# An antibody Fv against a carboxymuconolactone decarboxylase-like protein

The starting design was an antibody Fv lying across a largely helical surface of its target, a carboxymuconolactone decarboxylase-like domain-containing protein from Eubacteriales. All structures and outcomes came from computation, not from an assay.

Target: MNKINPFMFLKQEAPEVSDAFNNLLSAIGTKGTLDDKTRQLIFIGIKSSQGDIPAVIGHVPMAKQAGATREEIRDTIIMTLAISGTQGVSSCLVPAMECFDNLS

Starting design: VH: EVQLVQSGAEVKKPGESLKISCKGSGYFLWWSIFAWVRQMPGKGLEWMGMITLGSGRTRYSPSFQGQVTISADKSITTAYLQWSSLKASDTAMYYCARTGGGDPWVLEYWGQGTLVTVSS VL: DIVMTQTPLSSPVTLGQPASISCRSSQSVELYKGITMLSWLQQRPGQPPRLLIYKVSDRASGVPDRFSGSGAGTDFTLKISRVEAEDVGVYYCMQNYDLLGTFGGGTKVEIK

The two are predicted to dock like this:
């Protein structure tokens, strides 16, 4: 078997847990005052500080679709230097900017 | 469990307006993307456009830009495809598809299709 | 628009034998190294499309391991190692790398 997406696998192995988790995400997504651009940038900041390149890359196109500029995404990742050490910049900055630059 | 349920088949005349729907049941993600796909009788799949449900931002394939309107109502997790003036060439099966929870671009869920027939 | 070109248009296959379907994109559909937004769909007769493969080679939930995807650059392949009767249908490659998708023209797989 080739690579398996872990959340598709979670859905297969424990659908009740997967459904509860996605219901939680839905509730968070419909709650409150933050617009989609802000949520995407927060997501990217958190995941870049964890060194999670696939999650950051997966959300760069969505951030752009929500109106985030190249500079806003760049600065979101840079800001993690002040908070959580170098992991966000060392792991995610180049991939995120290359991903953005390759989008039409 | 997530399912996409589309509105029922439509029989229309040229020049009439139409709005068809795709309701997602189960969980909803604020970054979820709904896409609309056309399949003309005996033909392949054509991407019409997409909407991000949370933001309401759309992107259309060039051949559909200005020809249809994609919209959404996030309060009931429903995407719409709308024509202001139908043509006979709009006769087709229309599918909606939605991203899953794990990967933001993977169109994991597909609706059953809505057959639209436009004839005089 | 990114043009997706599929070959062959029709693939009649003896039951239990392999099938191979090619897809070529007119440009790169890679978001980042190792992350390529190329999917394969199956449409059985009279049914809606179903996701088989995403990100070139990852199988969707419930897809049997006789289906495999591969590829690099702009050239991608779907293989069915042993065609079964239930595999009859039309197969499409699809990209949505920049949230604006396009489909290949489709390949009809049928038992001869």
């Amino acid at each position: 078997m080739n690579k398996i997406n872990p959340f598709m696998f979670l859905k297969q192995e424990a659908p009740e847990v997967s459904d509860a988790f996605n219901n939680l995400l839905s509730a968070i997504g419909t709650k409150g005052t933050l617009d989609d651009k802000t949520r995407q940038l927060i997501f990217i900041g958190i995941k870049s500080s964890q060194g999670d390149i696939p999650a950051v890359i997966g959300h760069v196109p969505m951030a752009k679709q929500a109106g985030a500029t190249r500079e806003e995404i760049r600065d979101t990742i840079i800001m993690t230097l002040a908070i959580s050490g170098t992991q966000g910049v060392s792991s995610c900055l180049v991939p995120a900017m290359e991903c953005f630059d390759n989008l039409s | 469990e997530v399912q996409l349920v589309q509105s029922g088949a439509e029989v229309k005349k040229p020049g009439e307006s139409l709005k068809i729907s795709c309701k997602g049941s189960g969980y909803f993600l604020w970054w979820s993307i709904f896409a609309w796909v056309r399949q003309m009788p005996g033909k392949g799949l054509e991407w019409m456009g997409m909407i991000t449900l949370g933001s309401g931002r759309t992107r259309y394939s060039p051949s559909f830009q200005g020809q249809v309107t994609i919209s959404a109502d996030k309060s009931i997790t429903t995407a719409y495809l709308q024509w202001s003036s139908l043509k006979a060439s709009d006769t087709a099966m229309y599918y909606c598809a939605r991203t899953g929870g794990g990967d933001p671009w993977v169109l994991e869920y597909w609706g059953q299709g809505t057959l639209v027939t436009v004839s005089s | 628009d990114i043009v997706m070109t599929q070959t062959p248009l029709s693939s009649p296959v003896t039951l239990g034998q392999p099938a191979s379907i090619s897809c070529r994109s007119s440009q790169s559909v890679e978001l980042y190294k190792g992350i390529t937004m190329l999917s394969w769909l199956q449409q059985r007769p009279g049914q809606p499309p179903r996701l088989l493969i995403y990100k070139v080679s990852d199988r969707a939930s419930g897809v049997p391991d006789r289906f495999s995807g591969s590829g690099a650059g702009t050239d991608f392949t779907l293989k069915i190692s042993r065609v079964e009767a239930e595999d009859v249908g039309v197969y499409y490659c699809m990209q949505n790398y920049d949230l604006l998708g396009t489909f290949g023209g489709g390949t009809k797989v049928e038992i001869k």

Numbering is sequential along each chain, not by an antibody scheme. Binder residues are marked VH or VL, and unmarked residues belong to the target.

CDR-H1 reached from Asn22 to Gln40 and over to His59, while CDR-H2 met Asp36, Gln65 and Ala66. CDR-H3 and CDR-L1 shared the helix spanning Ile57 to Met62, and CDR-L3 covered Asn102 and Leu103.

## CDR-H2 and the light-chain loops

The VH p.Ser55Thr mutant showed essentially unchanged predicted binding. Threonine adds a methyl group to serine, and both rested against Asp36. Although the pose shifted, the starting design remained the current lead.

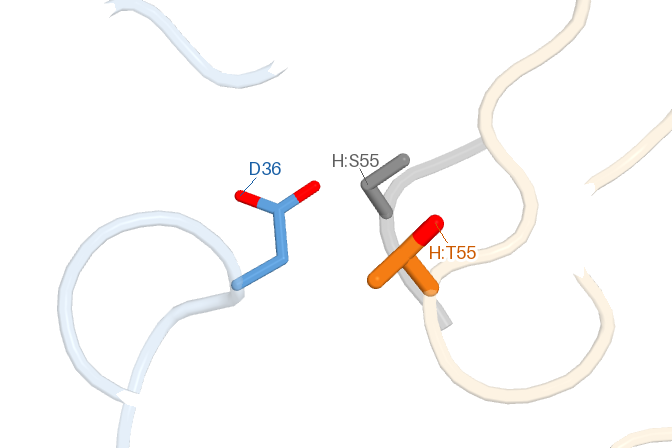
VH p.Ser55Thr beside Asp36, with the old side chain gray, the new one orange and target residues blue. These views use one predicted model apiece and draw its polar contacts as dashes; some don't hold up in repeat predictions, and the text doesn't count them.

The predicted affinity conferred by VL p.Ile35Tyr with VL p.Tyr97Phe far exceeded that of the current lead, and both were carried forward. VL Tyr35 added Pro54 to the existing Ile57 contact, plausibly because a ring covers more of this nonpolar patch. VL Phe97 stayed against Asn102 and Leu103, giving up a hydrogen bond to the Asn102 backbone. The pose also moved, bringing VH Tyr27 to Asn5 and Phe7, so the gain had no single assignable cause.

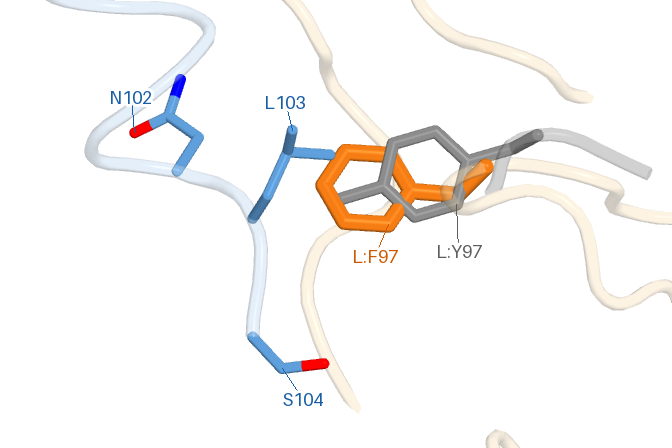
VL p.Tyr97Phe with Asn102, Leu103 and Ser104.

With VL p.Leu31His and VL p.Asp98Met, the binder was predicted to bind less tightly, and the pair was dropped. VL His31 kept Cys99 but traded Leu103 for Pro61, while VL Met98 touched Leu103 as aspartate had. A polar ring may have suited this greasy patch poorly, although VH also lost hydrogen bonds to Asn5 and Gln65.

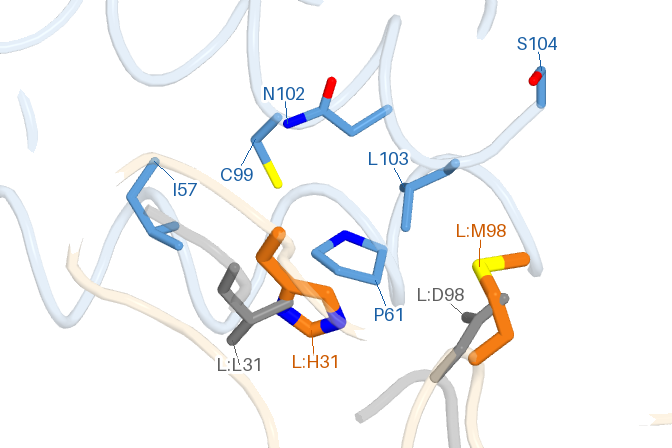
VL p.Leu31His and VL p.Asp98Met with Pro61, Cys99, Asn102 and Leu103.

## CDR-H1 and CDR-H3

The expected effect of VH p.Phe28Asn with VH p.Trp105Leu was stronger binding, and both entered the current lead. VH Asn28 kept the backbone hydrogen bond to Asn22, and its amide found a polar partner in Ser26. The smaller VH Leu105 retained Gly58 but released Pro61 and Met62. Meanwhile, VH Tyr27 settled against Phe21 and Asn22 and hydrogen-bonded to Ser18. This reseating may have helped, but neither replacement was tested alone.

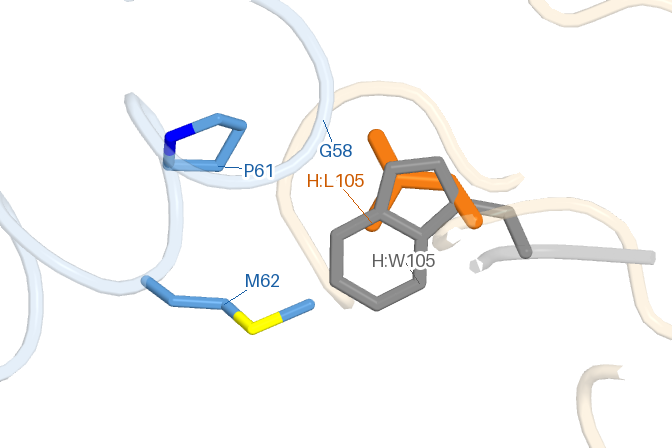
VH p.Trp105Leu with Gly58, Pro61 and Met62.

Modelling placed VH p.Gly101Glu above the current lead, and it was kept. Glycine had made no consistent contact, whereas glutamate lay against Phe7, presumably through its methylene groups. VH Glu108 and VH Tyr109 also gained hydrogen bonds to Asn5, suggesting a better-seated CDR-H3.

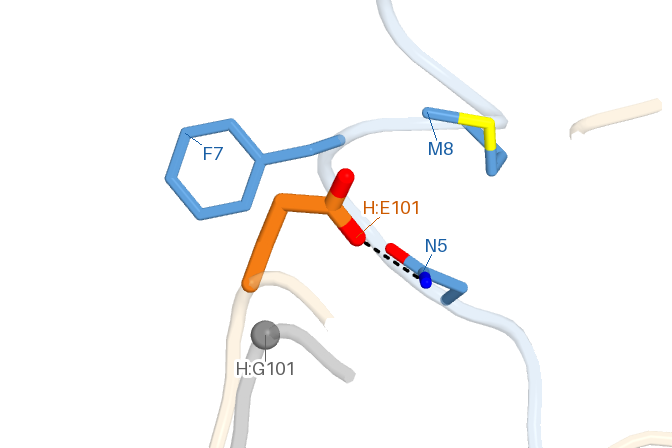
VH p.Gly101Glu with Asn5, Phe7 and Met8.

The mutant combining VH p.Gly26Asn and VH p.Leu105Phe showed reduced predicted binding and was set aside. VH position 26 still only grazed Asn22, and VH position 105 still met only Gly58. The added bulk found no new partners, but the contacts did not explain the decline.

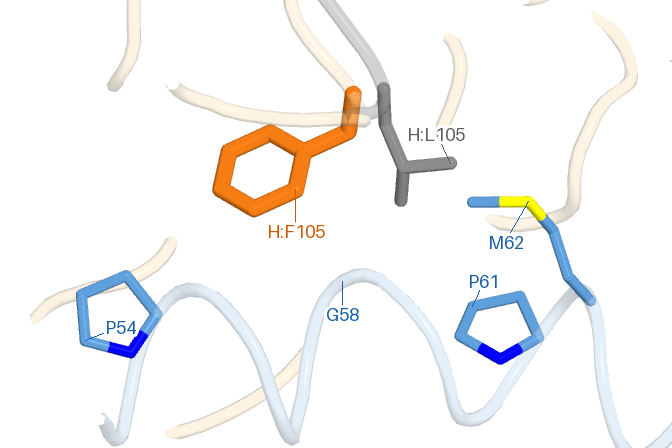
VH p.Leu105Phe with Pro54, Gly58, Pro61 and Met62.

The computed affinity with VH p.Tyr27Phe and VH p.Glu101Leu trailed that of the current lead, which stood. VH Tyr27 had nestled among Phe7, Ser18, Phe21, Asn22 and Leu25, hydrogen-bonding to Ser18 and the Phe7 backbone. Phenylalanine kept only Asn22. Because VH Leu101 still touched Phe7, the missing hydroxyl seemed the likelier cause, though it was not isolated.

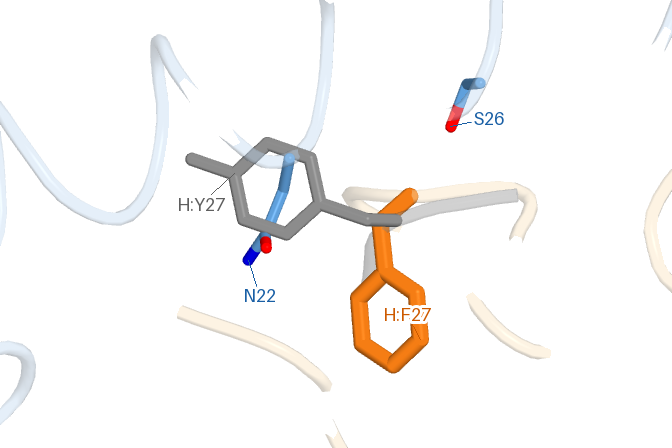
VH p.Tyr27Phe near Asn22 and Ser26, with the old binder overlaid on the new pose.

## CDR-L1 and CDR-H2

With VL p.Leu31Tyr, the modelled binder held the target about as tightly, so leucine stayed. Tyrosine preserved the contacts with Ile57, Cys99 and Leu103 and the backbone hydrogen bond to Asn102, and added Pro61. The patch apparently had room for a ring without rewarding it.

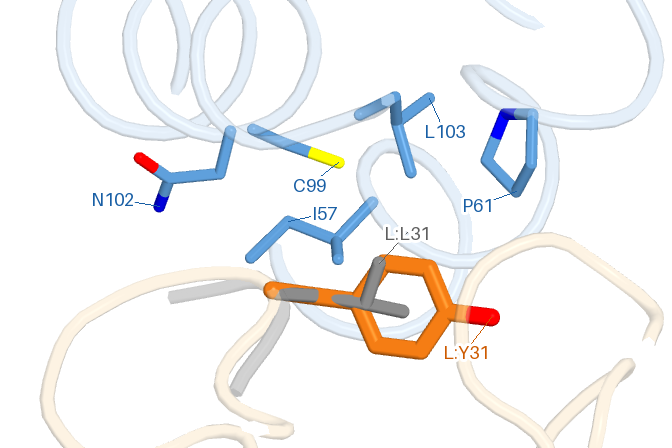
VL p.Leu31Tyr with Ile57, Pro61, Cys99, Asn102 and Leu103.

VH p.Arg57Lys was expected to make binding neither stronger nor weaker, and arginine was retained. Lysine lay along Asp36, Gln65 and Ala66 as arginine had, but lacked its salt bridge to Asp36. That bridge probably contributed little, as is common where water competes for charged groups.

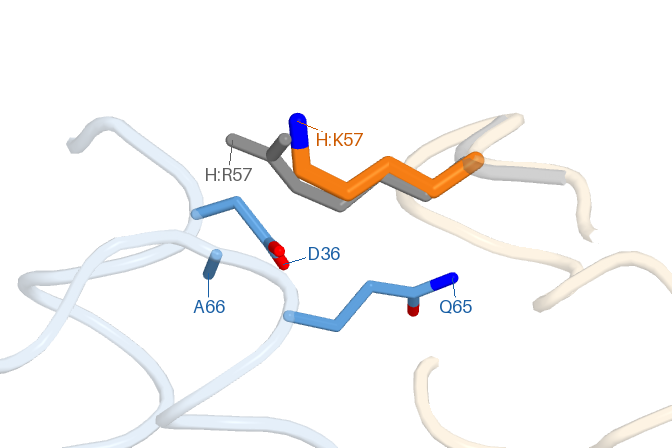
VH p.Arg57Lys with Asp36, Gln65 and Ala66.

## CDR-H1 against the helices

Prediction placed VH p.Gly26Ala with VH p.Trp31Leu far below the current lead, and neither was kept. VH Ala26 remained peripheral, brushing Leu25 as well as Asn22. VH Trp31 had spanned Phe43 and His59, whereas leucine lost Phe43 and sat against Gly58, His59 and Met62. VH Tyr27 also lost its hydrogen bond to Phe7. Removing either the broad indole ring or glycine's backbone freedom could have unsettled the loop.

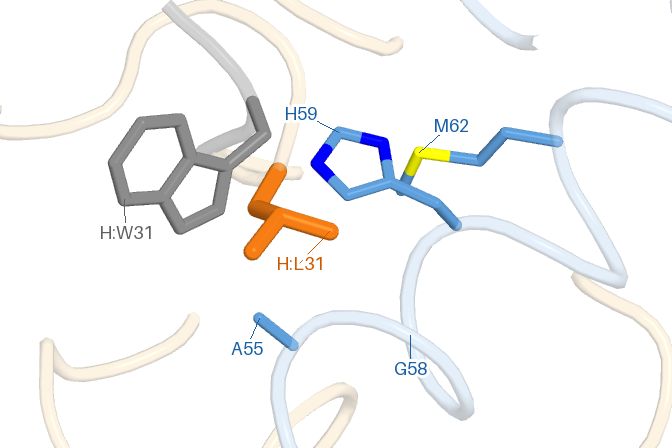
VH p.Trp31Leu near Ala55, Gly58, His59 and Met62, with the old binder overlaid on the new pose.

The VH p.Leu29Phe mutant showed about the same predicted binding and was not adopted. The ring kept Leu25 and reached Phe21, while neighbouring VH Asn28 shifted its packing from Ser26 to Asn22. Either hydrophobic side chain seemed sufficient.

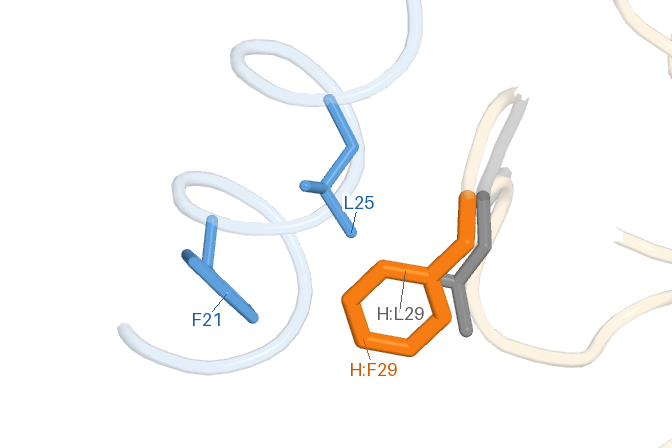
VH p.Leu29Phe with Phe21 and Leu25.

## CDR-L3 and its border with CDR-H2

The predicted affinity conferred by VL p.Phe97Tyr and VL p.Asp98Leu fell short of the current lead's, so both were discarded. VL Tyr97 regained its hydrogen bond to the Asn102 backbone but stopped packing against Asn102 and Leu103. VL Leu98 simply maintained aspartate's Leu103 contact. Packing may have mattered more than the bond, consistent with the earlier mutant that introduced VL Phe97, though both comparisons involved a second replacement.

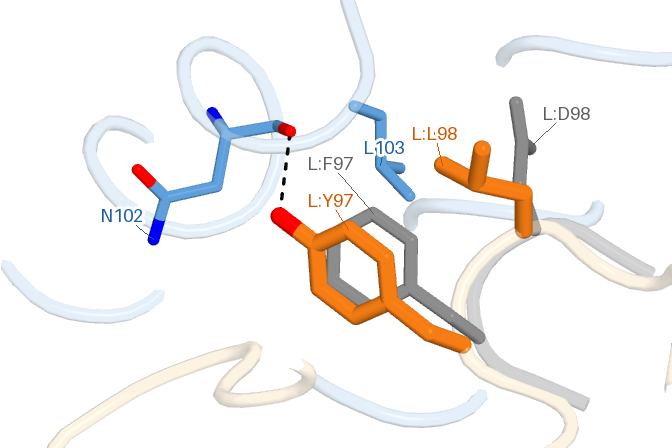
VL p.Phe97Tyr and VL p.Asp98Leu with Asn102 and Leu103.

With VH p.Arg59His and VL p.Leu99Thr, binding was computed to be less tight, and the current lead stood. VH His59 hydrogen-bonded to Gln65, which arginine had only skimmed. However, VL Thr99 kept Pro61 while losing Gln65, and the VH Thr58 backbone also let go of Gln65. These losses may have outweighed the new bond.

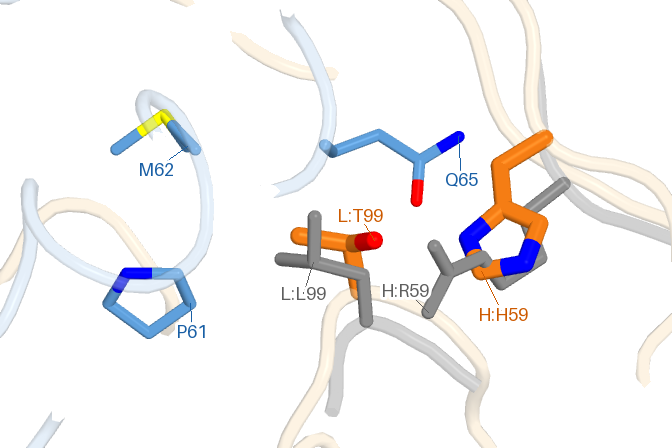
VL p.Leu99Thr and VH p.Arg59His with Pro61, Met62 and Gln65.

## CDR-H1 with CDR-L1 and CDR-H2

The expected effect of VH p.Trp31Arg with VL p.Tyr35Val was much weaker binding, and the pair was rejected. VH Arg31 left Phe43 and His59 for Met62. VL Val35 held Ile57 but lost Ile53 and Pro54, and VH Tyr27 lost its hydrogen bonds. Removing aromatic surface at both sites probably loosened the fit, though each replacement's share was unknown.

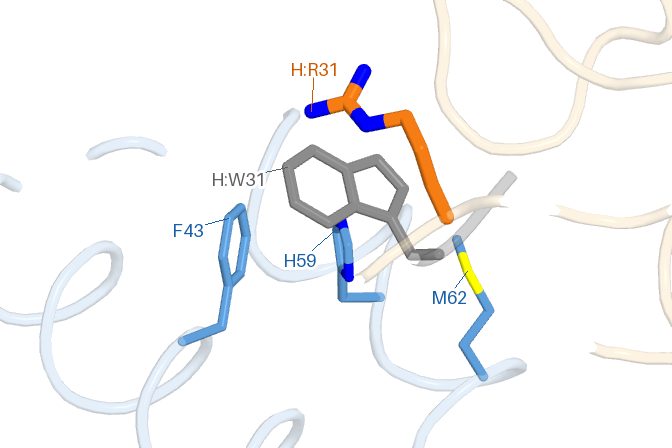
VH p.Trp31Arg with Phe43, His59 and Met62.

Modelling placed VH p.Asn28Phe with VH p.Thr52Ile level with the current lead, which was retained. VH Phe28 exchanged the Ser26 hydrogen bond for broader packing across Leu25, Ser26 and Gly29. VH Ile52 reached Met62, whereas threonine had only brushed Gln65. Nonpolar contact may have compensated for the lost bond.

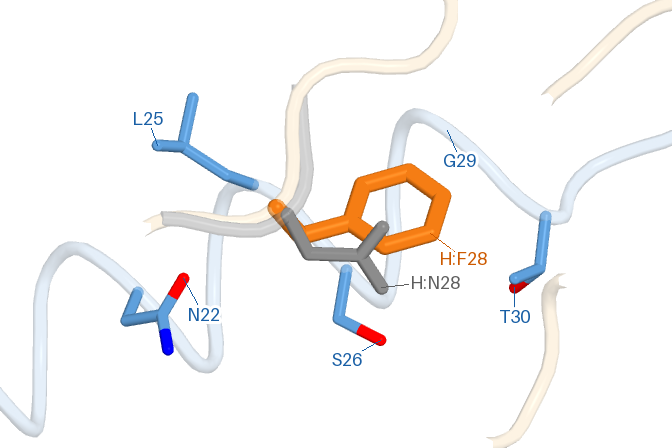
VH p.Asn28Phe with Asn22, Leu25, Ser26 and Gly29.

## The whole interface

The best design combined VH p.Phe28Asn, VH p.Gly101Glu, VH p.Trp105Leu, VL p.Ile35Tyr and VL p.Tyr97Phe. Its interface was confidently modelled, and its predicted binding far surpassed the starting design's.

Final design: VH: EVQLVQSGAEVKKPGESLKISCKGSGYNLWWSIFAWVRQMPGKGLEWMGMITLGSGRTRYSPSFQGQVTISADKSITTAYLQWSSLKASDTAMYYCARTGEGDPLVLEYWGQGTLVTVSS VL: DIVMTQTPLSSPVTLGQPASISCRSSQSVELYKGYTMLSWLQQRPGQPPRLLIYKVSDRASGVPDRFSGSGAGTDFTLKISRVEAEDVGVYYCMQNFDLLGTFGGGTKVEIK

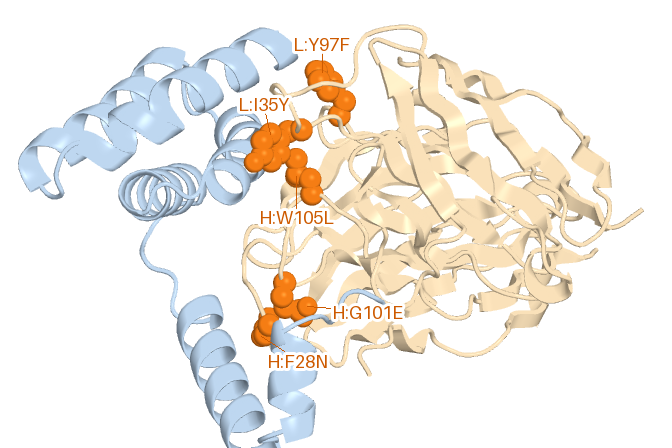
The final complex, with the target pale blue, the binder pale orange and side chains differing from the start as orange spheres.

The predictions favored aromatic side chains spread across this target: VH Tyr27 hydrogen-bonding to Phe7 and Ser18, VH Trp31 against Phe43 and His59, VL Tyr35 over Ile53, Pro54 and Ile57, and VL Phe97 against Asn102 and Leu103. These preferences were inferred from paired replacements, as was that for leucine at VH 105. Only glutamate over glycine at VH 101, beside Phe7, was an isolated gain.

The models tolerated leucine or phenylalanine at VH 29, serine or threonine at VH 55, arginine or lysine at VH 57, and leucine or tyrosine at VL 31. VH 28 accepted asparagine or, alongside VH Ile52, phenylalanine.

The predictions argued against mutants that removed the VH Tyr27 hydroxyl or the rings of VH Trp31 and VL Tyr35. More tentatively, they disfavored replacing VH Gly26 or VL Asp98, and putting histidine at VL 31 or threonine at VL 99. A new hydrogen bond was no assurance of better predicted binding when it came at the expense of packing.